Client: The target is a nonstructural protein from Microviridae sp.: MKTELYTIYDSVAQVHNKPFHQTNRNVAIRTTADLTNDPTTEVSKNPEHYSLFYLGTYDDTNASLELAEPMEHVLNCTELVQQ

The starting binder is a nanobody, numbered sequentially along its chain: QVQLVESGGGSVQAGGSLRLSCAASGNISSLNLMGWFRQAPGKEREGVAALNLKSGRTYYADSVKGRFTVSLDNAKNTVYLQMNSLKPEDTALYYCAAMRDKDWYLWKDPEEYDYWGQGTQVTVSA

Folding the sequences together gives this model.
Amino acid sequence: MKTELYTIYDSVAQVHNKPFHQTNRNVAIRTTADLTNDPTTEVSKNPEHYSLFYLGTYDDTNASLELAEPMEHVLNCTELVQQ
Amino acid sequence: QVQLVESGGGSVQAGGSLRLSCAASGNISSLNLMGWFRQAPGKEREGVAALNLKSGRTYYADSVKGRFTVSLDNAKNTVYLQMNSLKPEDTALYYCAAMRDKDWYLWKDPEEYDYWGQGTQVTVSA
């Protein structure tokens, strides 16, 4: 089974958070939207600092990792803020 | 079926304002989101703003936040895009689109929209 790898970039710390697996892009965006609108998270408190990136795919049948070059910027977390 | 008709496009100098309208007709009760997209020559279609027809919540691309406002007139089934402080970079063909799904977080993704208008041209001169 192939899964997709994503990170959230913190522009103040200048680091990507630990990669996380998602079934597909829509689920990654939903997870990021949930973080952005959850008042207990750092993302919700400072959404202008965070953005979602796609890293590539992981195939668990042979442990193959295919990285996007370059990694793909998906969206800024400010664009998922509900007003 | 749903039909979307845009109007209000035109030419304006930088710093000016325009208001776009998108009138929806047909099976409107099936819609959950209405949004605005734009496409400049040689570029990909990009999401500009959207409004959740059920919750009234709004979403904006960072490039237009603070300058553009999306709103709804329920009585007329019409969504507006108020565009202030226009820049030459805002020059594009603007499309209205509508989505049946409740997945508001996908508002920027044109592939998630079921119905599209024909577009209205906005030209901003320096």

Consultant: All structures and binding effects discussed here are computed predictions, not laboratory measurements.

Client: For the first step, is Y59R/Y105K/L106E/W107L worth making in the binder?

Consultant: Probably not; binding is predicted to fall sharply. The binder's Tyr59 hydrogen-bonds to target Gln82. In its CDR3 loop, Tyr105 and Leu106 rest against the target helix around Ile29, and Trp107 hydrogen-bonds to the backbone of target Glu79. The variant has no reliable pose, and no single replacement can be blamed.

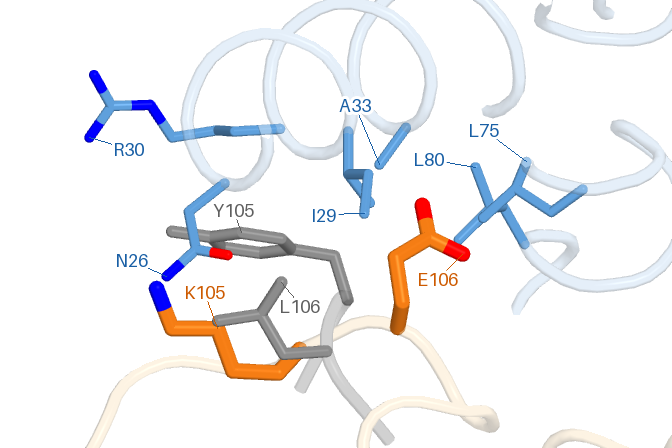
Y105K and L106E overlaid on the earlier pose near target Asn26, Ile29 and Arg30, with old side chains gray, new ones orange and target residues blue. Throughout, dashed lines are the polar contacts of just the one model drawn; only those that persist from model to model count as bonds in the text.

Client: How does W107E alone compare with the starting design?

Consultant: It is predicted to bind far less well. Tryptophan's ring NH can donate a hydrogen bond to the backbone of target Glu79. Glutamate cannot, and it brings a like charge, which may explain why no convincing complex emerges.

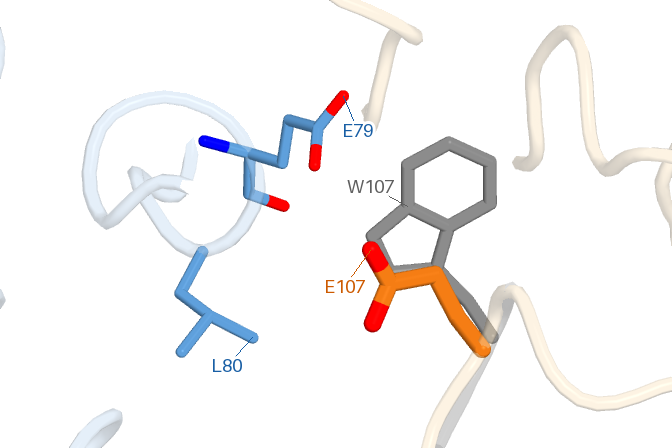
W107E on the earlier pose, beside target Glu79 and Leu80.

Client: True or false: Y105K/L106Y/K108G/D109S weakens binding.

Consultant: True, and the predicted loss is large. It alters both residues lying against target Ile29 and removes the salt bridge from binder Lys108 to target Glu79, while binder Asp109 only grazes target Asn26 to begin with. The new contacts are too uncertain to apportion the loss.

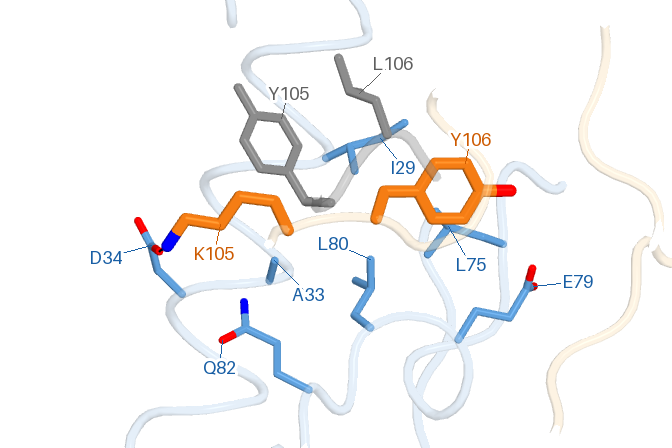
Y105K and L106Y, with target residues including Ile29, Ala33 and Asp34.

Client: Is binding lower or higher after K108L alone?

Consultant: Much lower, the prediction says, with no dependable pose. Leucine keeps some of lysine's hydrocarbon bulk but cannot pair with target Glu79, so the positive charge probably matters.

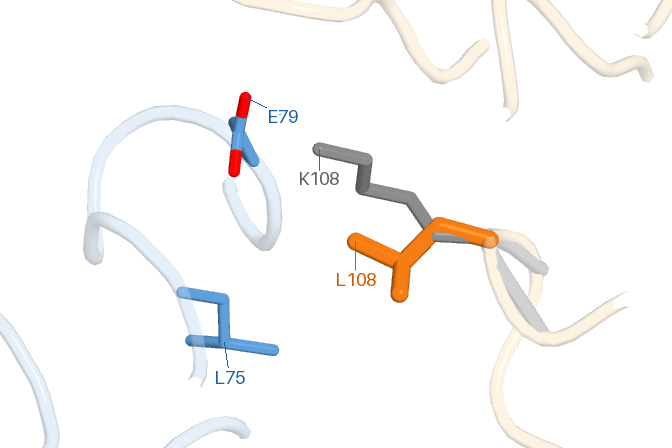
K108L on the earlier pose, near target Leu75 and Glu79.

Client: Does T58N/W107Y compromise binding?

Consultant: Yes, severely in the prediction. Binder Thr58 bonds to target Gln83 backbone to backbone, which asparagine could in principle preserve. Tyrosine may fail to reproduce tryptophan's bond to target Glu79, but the pose is uncertain and the two effects cannot be separated.

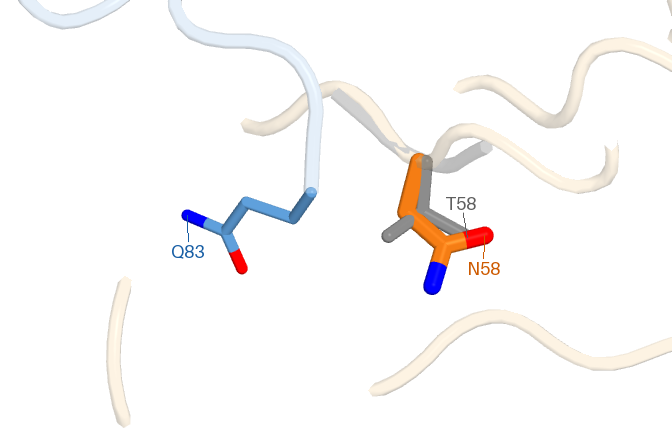
T58N on the earlier pose, next to target Gln83.

Client: I'm thinking about Y105R. Is it worth it?

Consultant: Probably not; a steep drop is predicted. The binder's Tyr105 lies against target Ile29 and Arg30. Arginine cannot be placed with confidence, but it would trade an aromatic face for a positive charge near another arginine, plausibly a poor match.

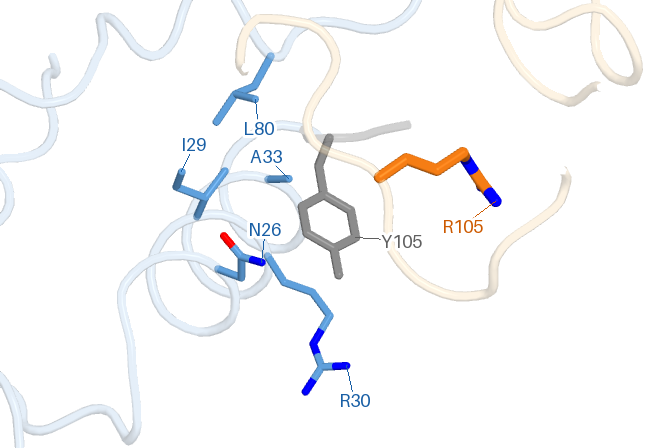
Y105R on the earlier pose, near target Ile29, Arg30 and Ala33.

Client: How would you rate Y105P against the starting design?

Consultant: It is expected to fall far short, and no clear binding arrangement appears. Proline adds no charge, so losing the aromatic ring against the target helix may be the common problem. It could also distort the loop.

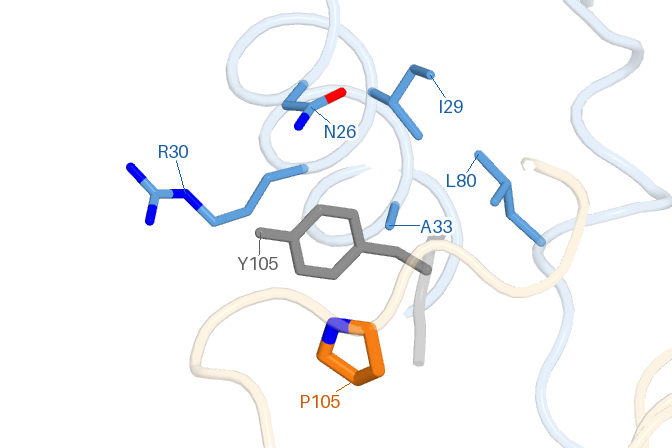
Y105P on the earlier pose, by target Ile29, Arg30 and Ala33.

Client: True or false: N52L/E112Q makes a weaker binder.

Consultant: False; predicted binding is far stronger, and this becomes the working design. Binder position 52 has no steady target contact and 112 only brushes target Asn26, before and after. Elsewhere, binder Tyr59 gains packing against target Leu80 and Val81 but loses its hydrogen bond to Gln82, while binder Trp104 exchanges target Gln82 for Leu80. The effect may be indirect, through loop shape or charge; the edited residues' own contacts do not explain it.

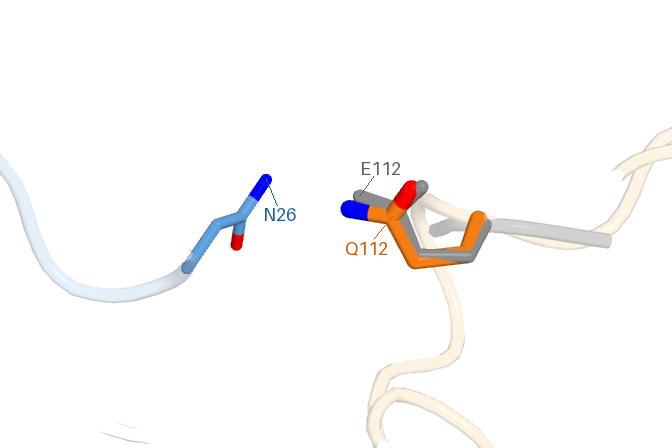
E112Q beside target Asn26.

Client: Does W107N move binding up or down from there?

Consultant: Far down, by prediction, leaving no trustworthy pose. Asparagine can donate a hydrogen bond, but may be too short to reach the backbone of target Glu79. Together with W107E, this suggests that tryptophan's size and geometry matter.

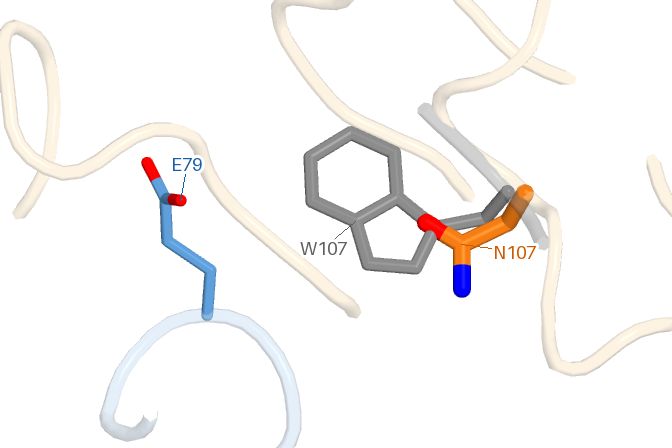
W107N on the earlier pose, near target Glu79.

Client: Does Y105L compromise the working design?

Consultant: Yes, a large loss is expected. Binder Tyr105 now covers target Ile29, Arg30 and Ala33, whereas the leucine variant finds no secure placement. Hydrophobicity alone seems insufficient to replace the broad, flat ring.

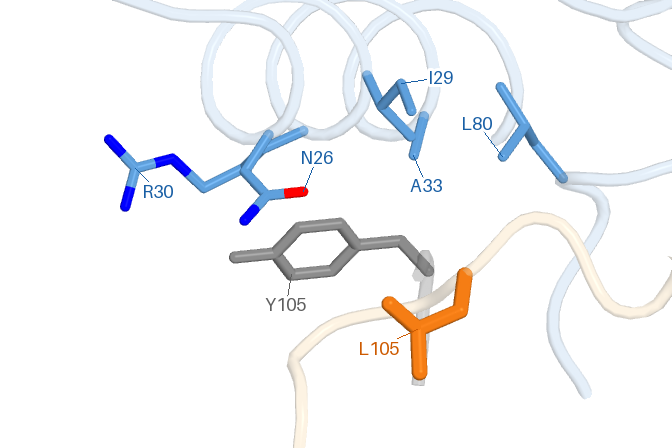
Y105L with target Ile29, Arg30 and Ala33.

Client: Is L52N/R57K/R100K/K108L a step worth taking?

Consultant: Probably not; computed binding falls heavily, and the new contacts are unresolved. In the working design, Arg57 leans on target Gln82 and Arg100 has no steady partner. The set undoes N52L and again removes the salt bridge to target Glu79. K108L is a likely contributor, given its earlier result alone.

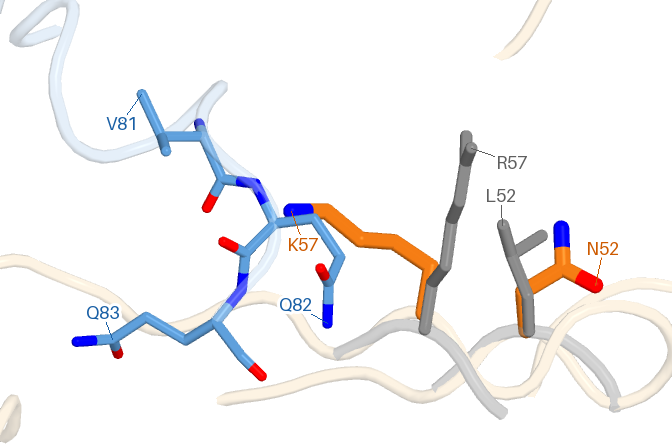
R57K and L52N on the earlier pose, with target Val81, Gln82 and Gln83.

Client: How does Y59I compare with the working design?

Consultant: It is predicted to outperform the working design, and it is carried forward. Binder Tyr59 touches target Leu80, Val81 and Gln82, while isoleucine keeps only Gln82. However, binder Arg57 now reaches target Gln83, and binder Trp104 regains target Gln82. A smaller hydrophobic side chain may let its neighbors settle closer.

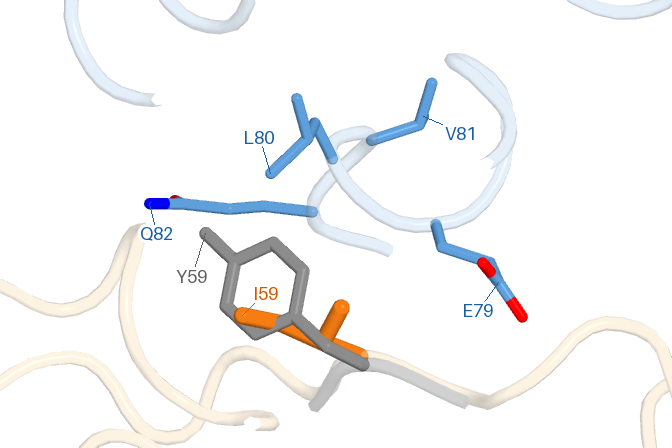
Y59I alongside target Glu79, Leu80, Val81 and Gln82.

Client: True or false: L106V reduces binding.

Consultant: True, it is predicted to weaken, so Leu106 stays. Leucine spans target Asn26 and Ile29, but valine, a carbon shorter, reaches only Asn26. The lost hydrophobic contact is the likely cost.

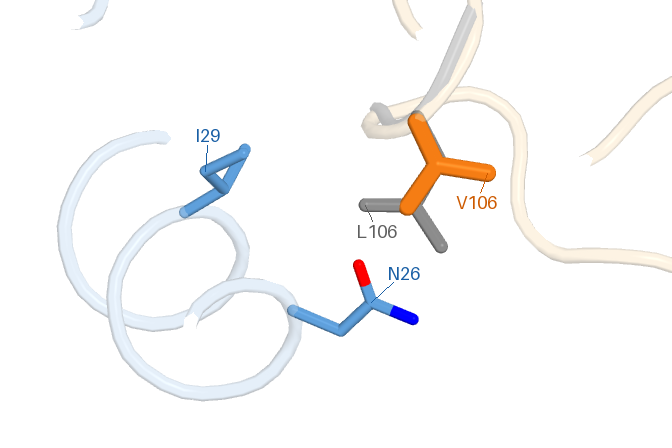
L106V beside target Asn26 and Ile29.

Client: Is binding lower or higher with I59L?

Consultant: Neither; the prediction is essentially unchanged, and Ile59 remains. Leucine keeps target Gln82 and adds Leu80, while binder Asp62 gains packing against target Asn76. The extra contacts bring no evident benefit, and either aliphatic shape seems to fit.

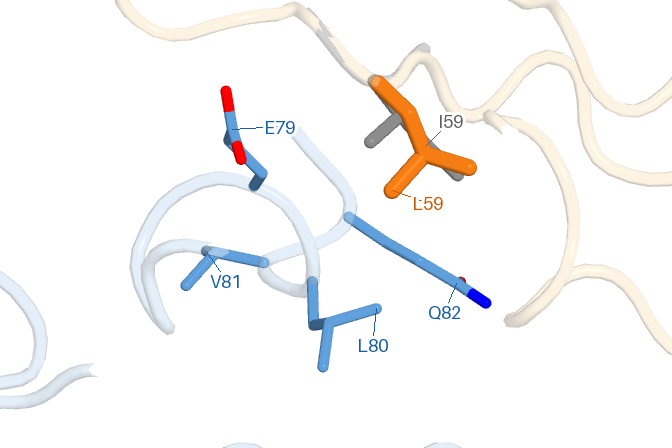
I59L with target Glu79, Leu80, Val81 and Gln82.

Client: Does S29D/R100K cost any binding?

Consultant: No, it is predicted to match the working design, which stays as it is. Neither binder position steadily touches the target before or after, which may explain the tolerance. Binder Arg57 loses its contact with target Gln83 without apparent penalty.

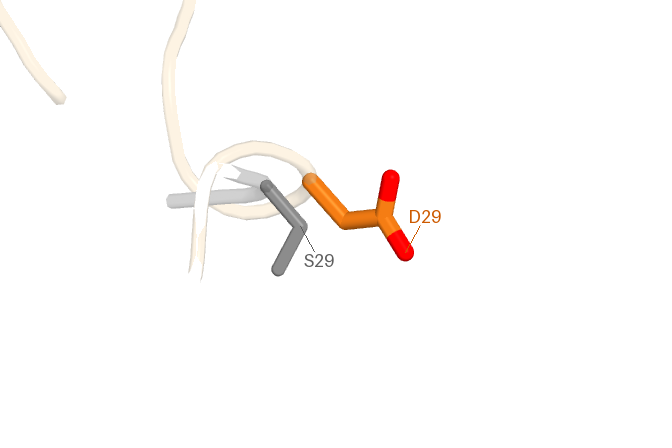
S29D, with no target residue close enough to be drawn.

Client: Would R57Y/T58Y/I59F/W104I be worthwhile?

Consultant: Probably not; much weaker binding is predicted. Binder residues 57 to 59 hold the target's end at Gln82 and Gln83, and binder Trp104 bridges target Ala33, Leu80 and Gln82. The added rings might crowd that end while isoleucine leaves a gap, but there is no reliable pose to confirm either idea.

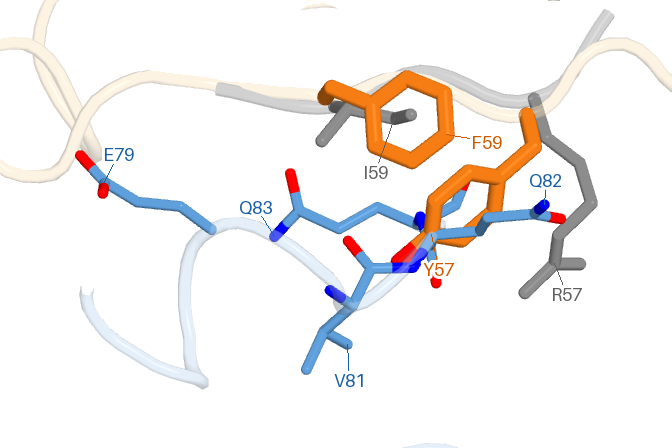
R57Y and I59F on the earlier pose, near target Val81, Gln82 and Gln83.

Client: How does R100K/D101S/K102D/D109E measure up to the working design?

Consultant: It comes out ahead in predicted binding, and all four replacements are kept. Binder positions 100 to 102 make no steady target contact either way. Where Asp109 only skims target Asn26, the longer Glu109 lies against target Arg25 and Ile29 and forms a salt bridge with Arg25. That reach is a plausible explanation, although no step isolates it.

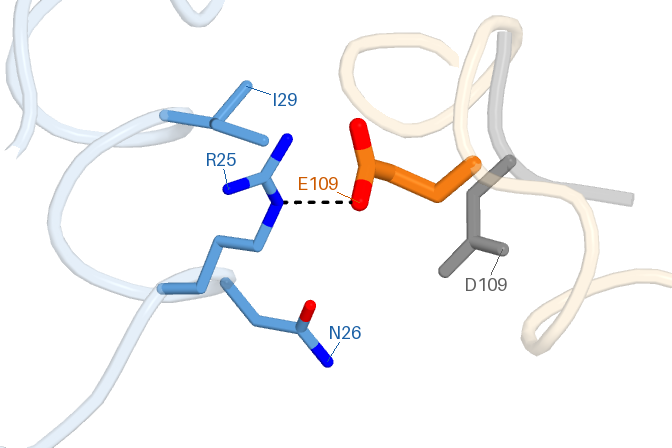
D109E with target Arg25, Asn26 and Ile29.

Client: True or false: R57K/I59Y/K108N/Q112F makes binding weaker.

Consultant: True, by a wide predicted margin. The working design's Gln112 now hydrogen-bonds to target Asn26, which phenylalanine's side chain cannot do. The set also removes the charge paired with target Glu79 and changes two residues touching target Gln82. With the pose uncertain, their shares are unknown.

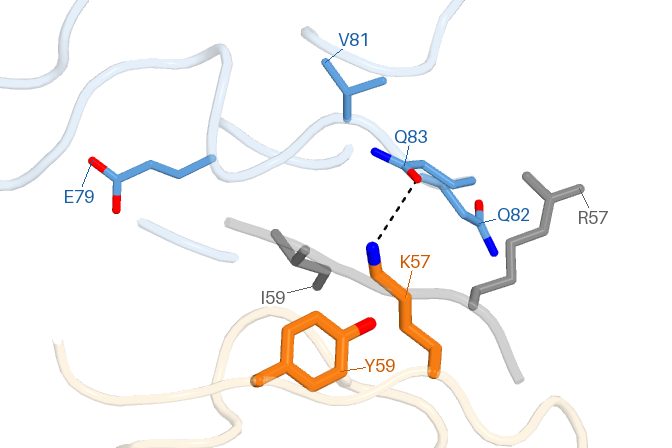
R57K and I59Y near target Glu79, Val81, Gln82 and Gln83.

Client: Is binding lower or higher after I59S?

Consultant: Lower, according to the prediction, so Ile59 is retained. Isoleucine sits against target Gln82, whereas serine scarcely reaches it or Glu79. Serine is probably too small and polar to fill the space.

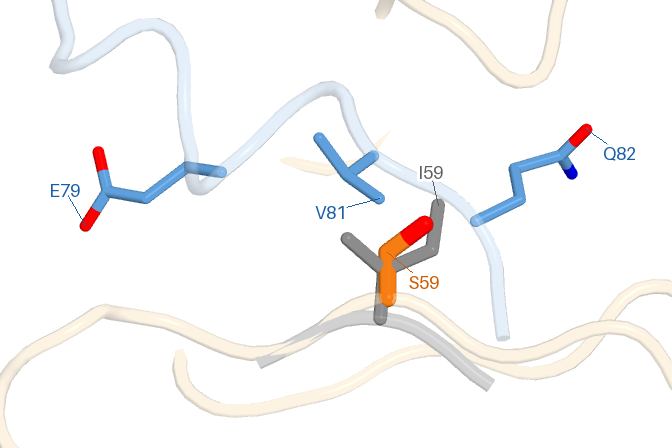
I59S beside target Glu79, Val81 and Gln82.

Client: Which design comes out best overall?

Consultant: The one carrying N52L/Y59I/R100K/D101S/K102D/D109E/E112Q. It has a confidently modelled interface and is predicted to bind far better than the start: QVQLVESGGGSVQAGGSLRLSCAASGNISSLNLMGWFRQAPGKEREGVAALLLKSGRTIYADSVKGRFTVSLDNAKNTVYLQMNSLKPEDTALYYCAAMKSDDWYLWKEPEQYDYWGQGTQVTVSA

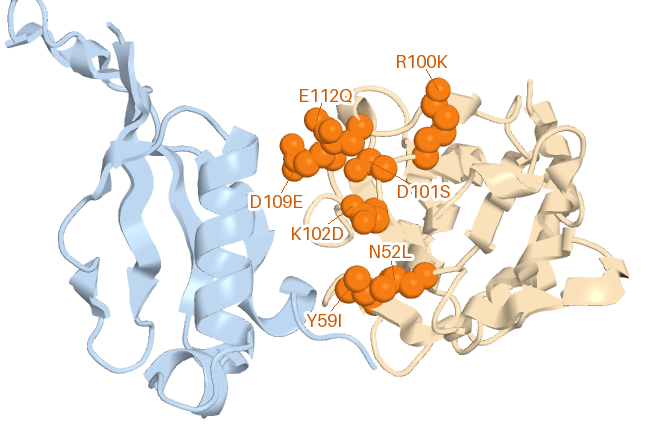
The whole final complex, with the target pale blue, the binder pale orange and side chains that differ from the start as orange spheres.

Client: What does this target want from a binder?

Consultant: The predictions favor a CDR3 with large hydrophobic side chains: Trp104 against target Ala33, Leu80 and Gln82, Tyr105 across target Ile29, Arg30 and Ala33, and Leu106 long enough to reach target Ile29. Target Glu79 is held by binder Trp107 at its backbone and Lys108 at its charge. Binder Glu109 pairs with target Arg25 and binder Gln112 with target Asn26, though these, like binder Leu52, are supported only as parts of combined changes.

Beside target Gln82, the predictions favor a medium aliphatic residue, isoleucine or leucine, at binder position 59. The binder's Arg57, Thr58 and Tyr60 also hold the target's end, and its framework residues Asp62 and Lys65, never varied, hydrogen-bond around target Thr78.

The predictions argue against replacing the binder's Tyr105 or Trp107, removing the charge at 108, shortening Leu106, or shrinking position 59 to serine.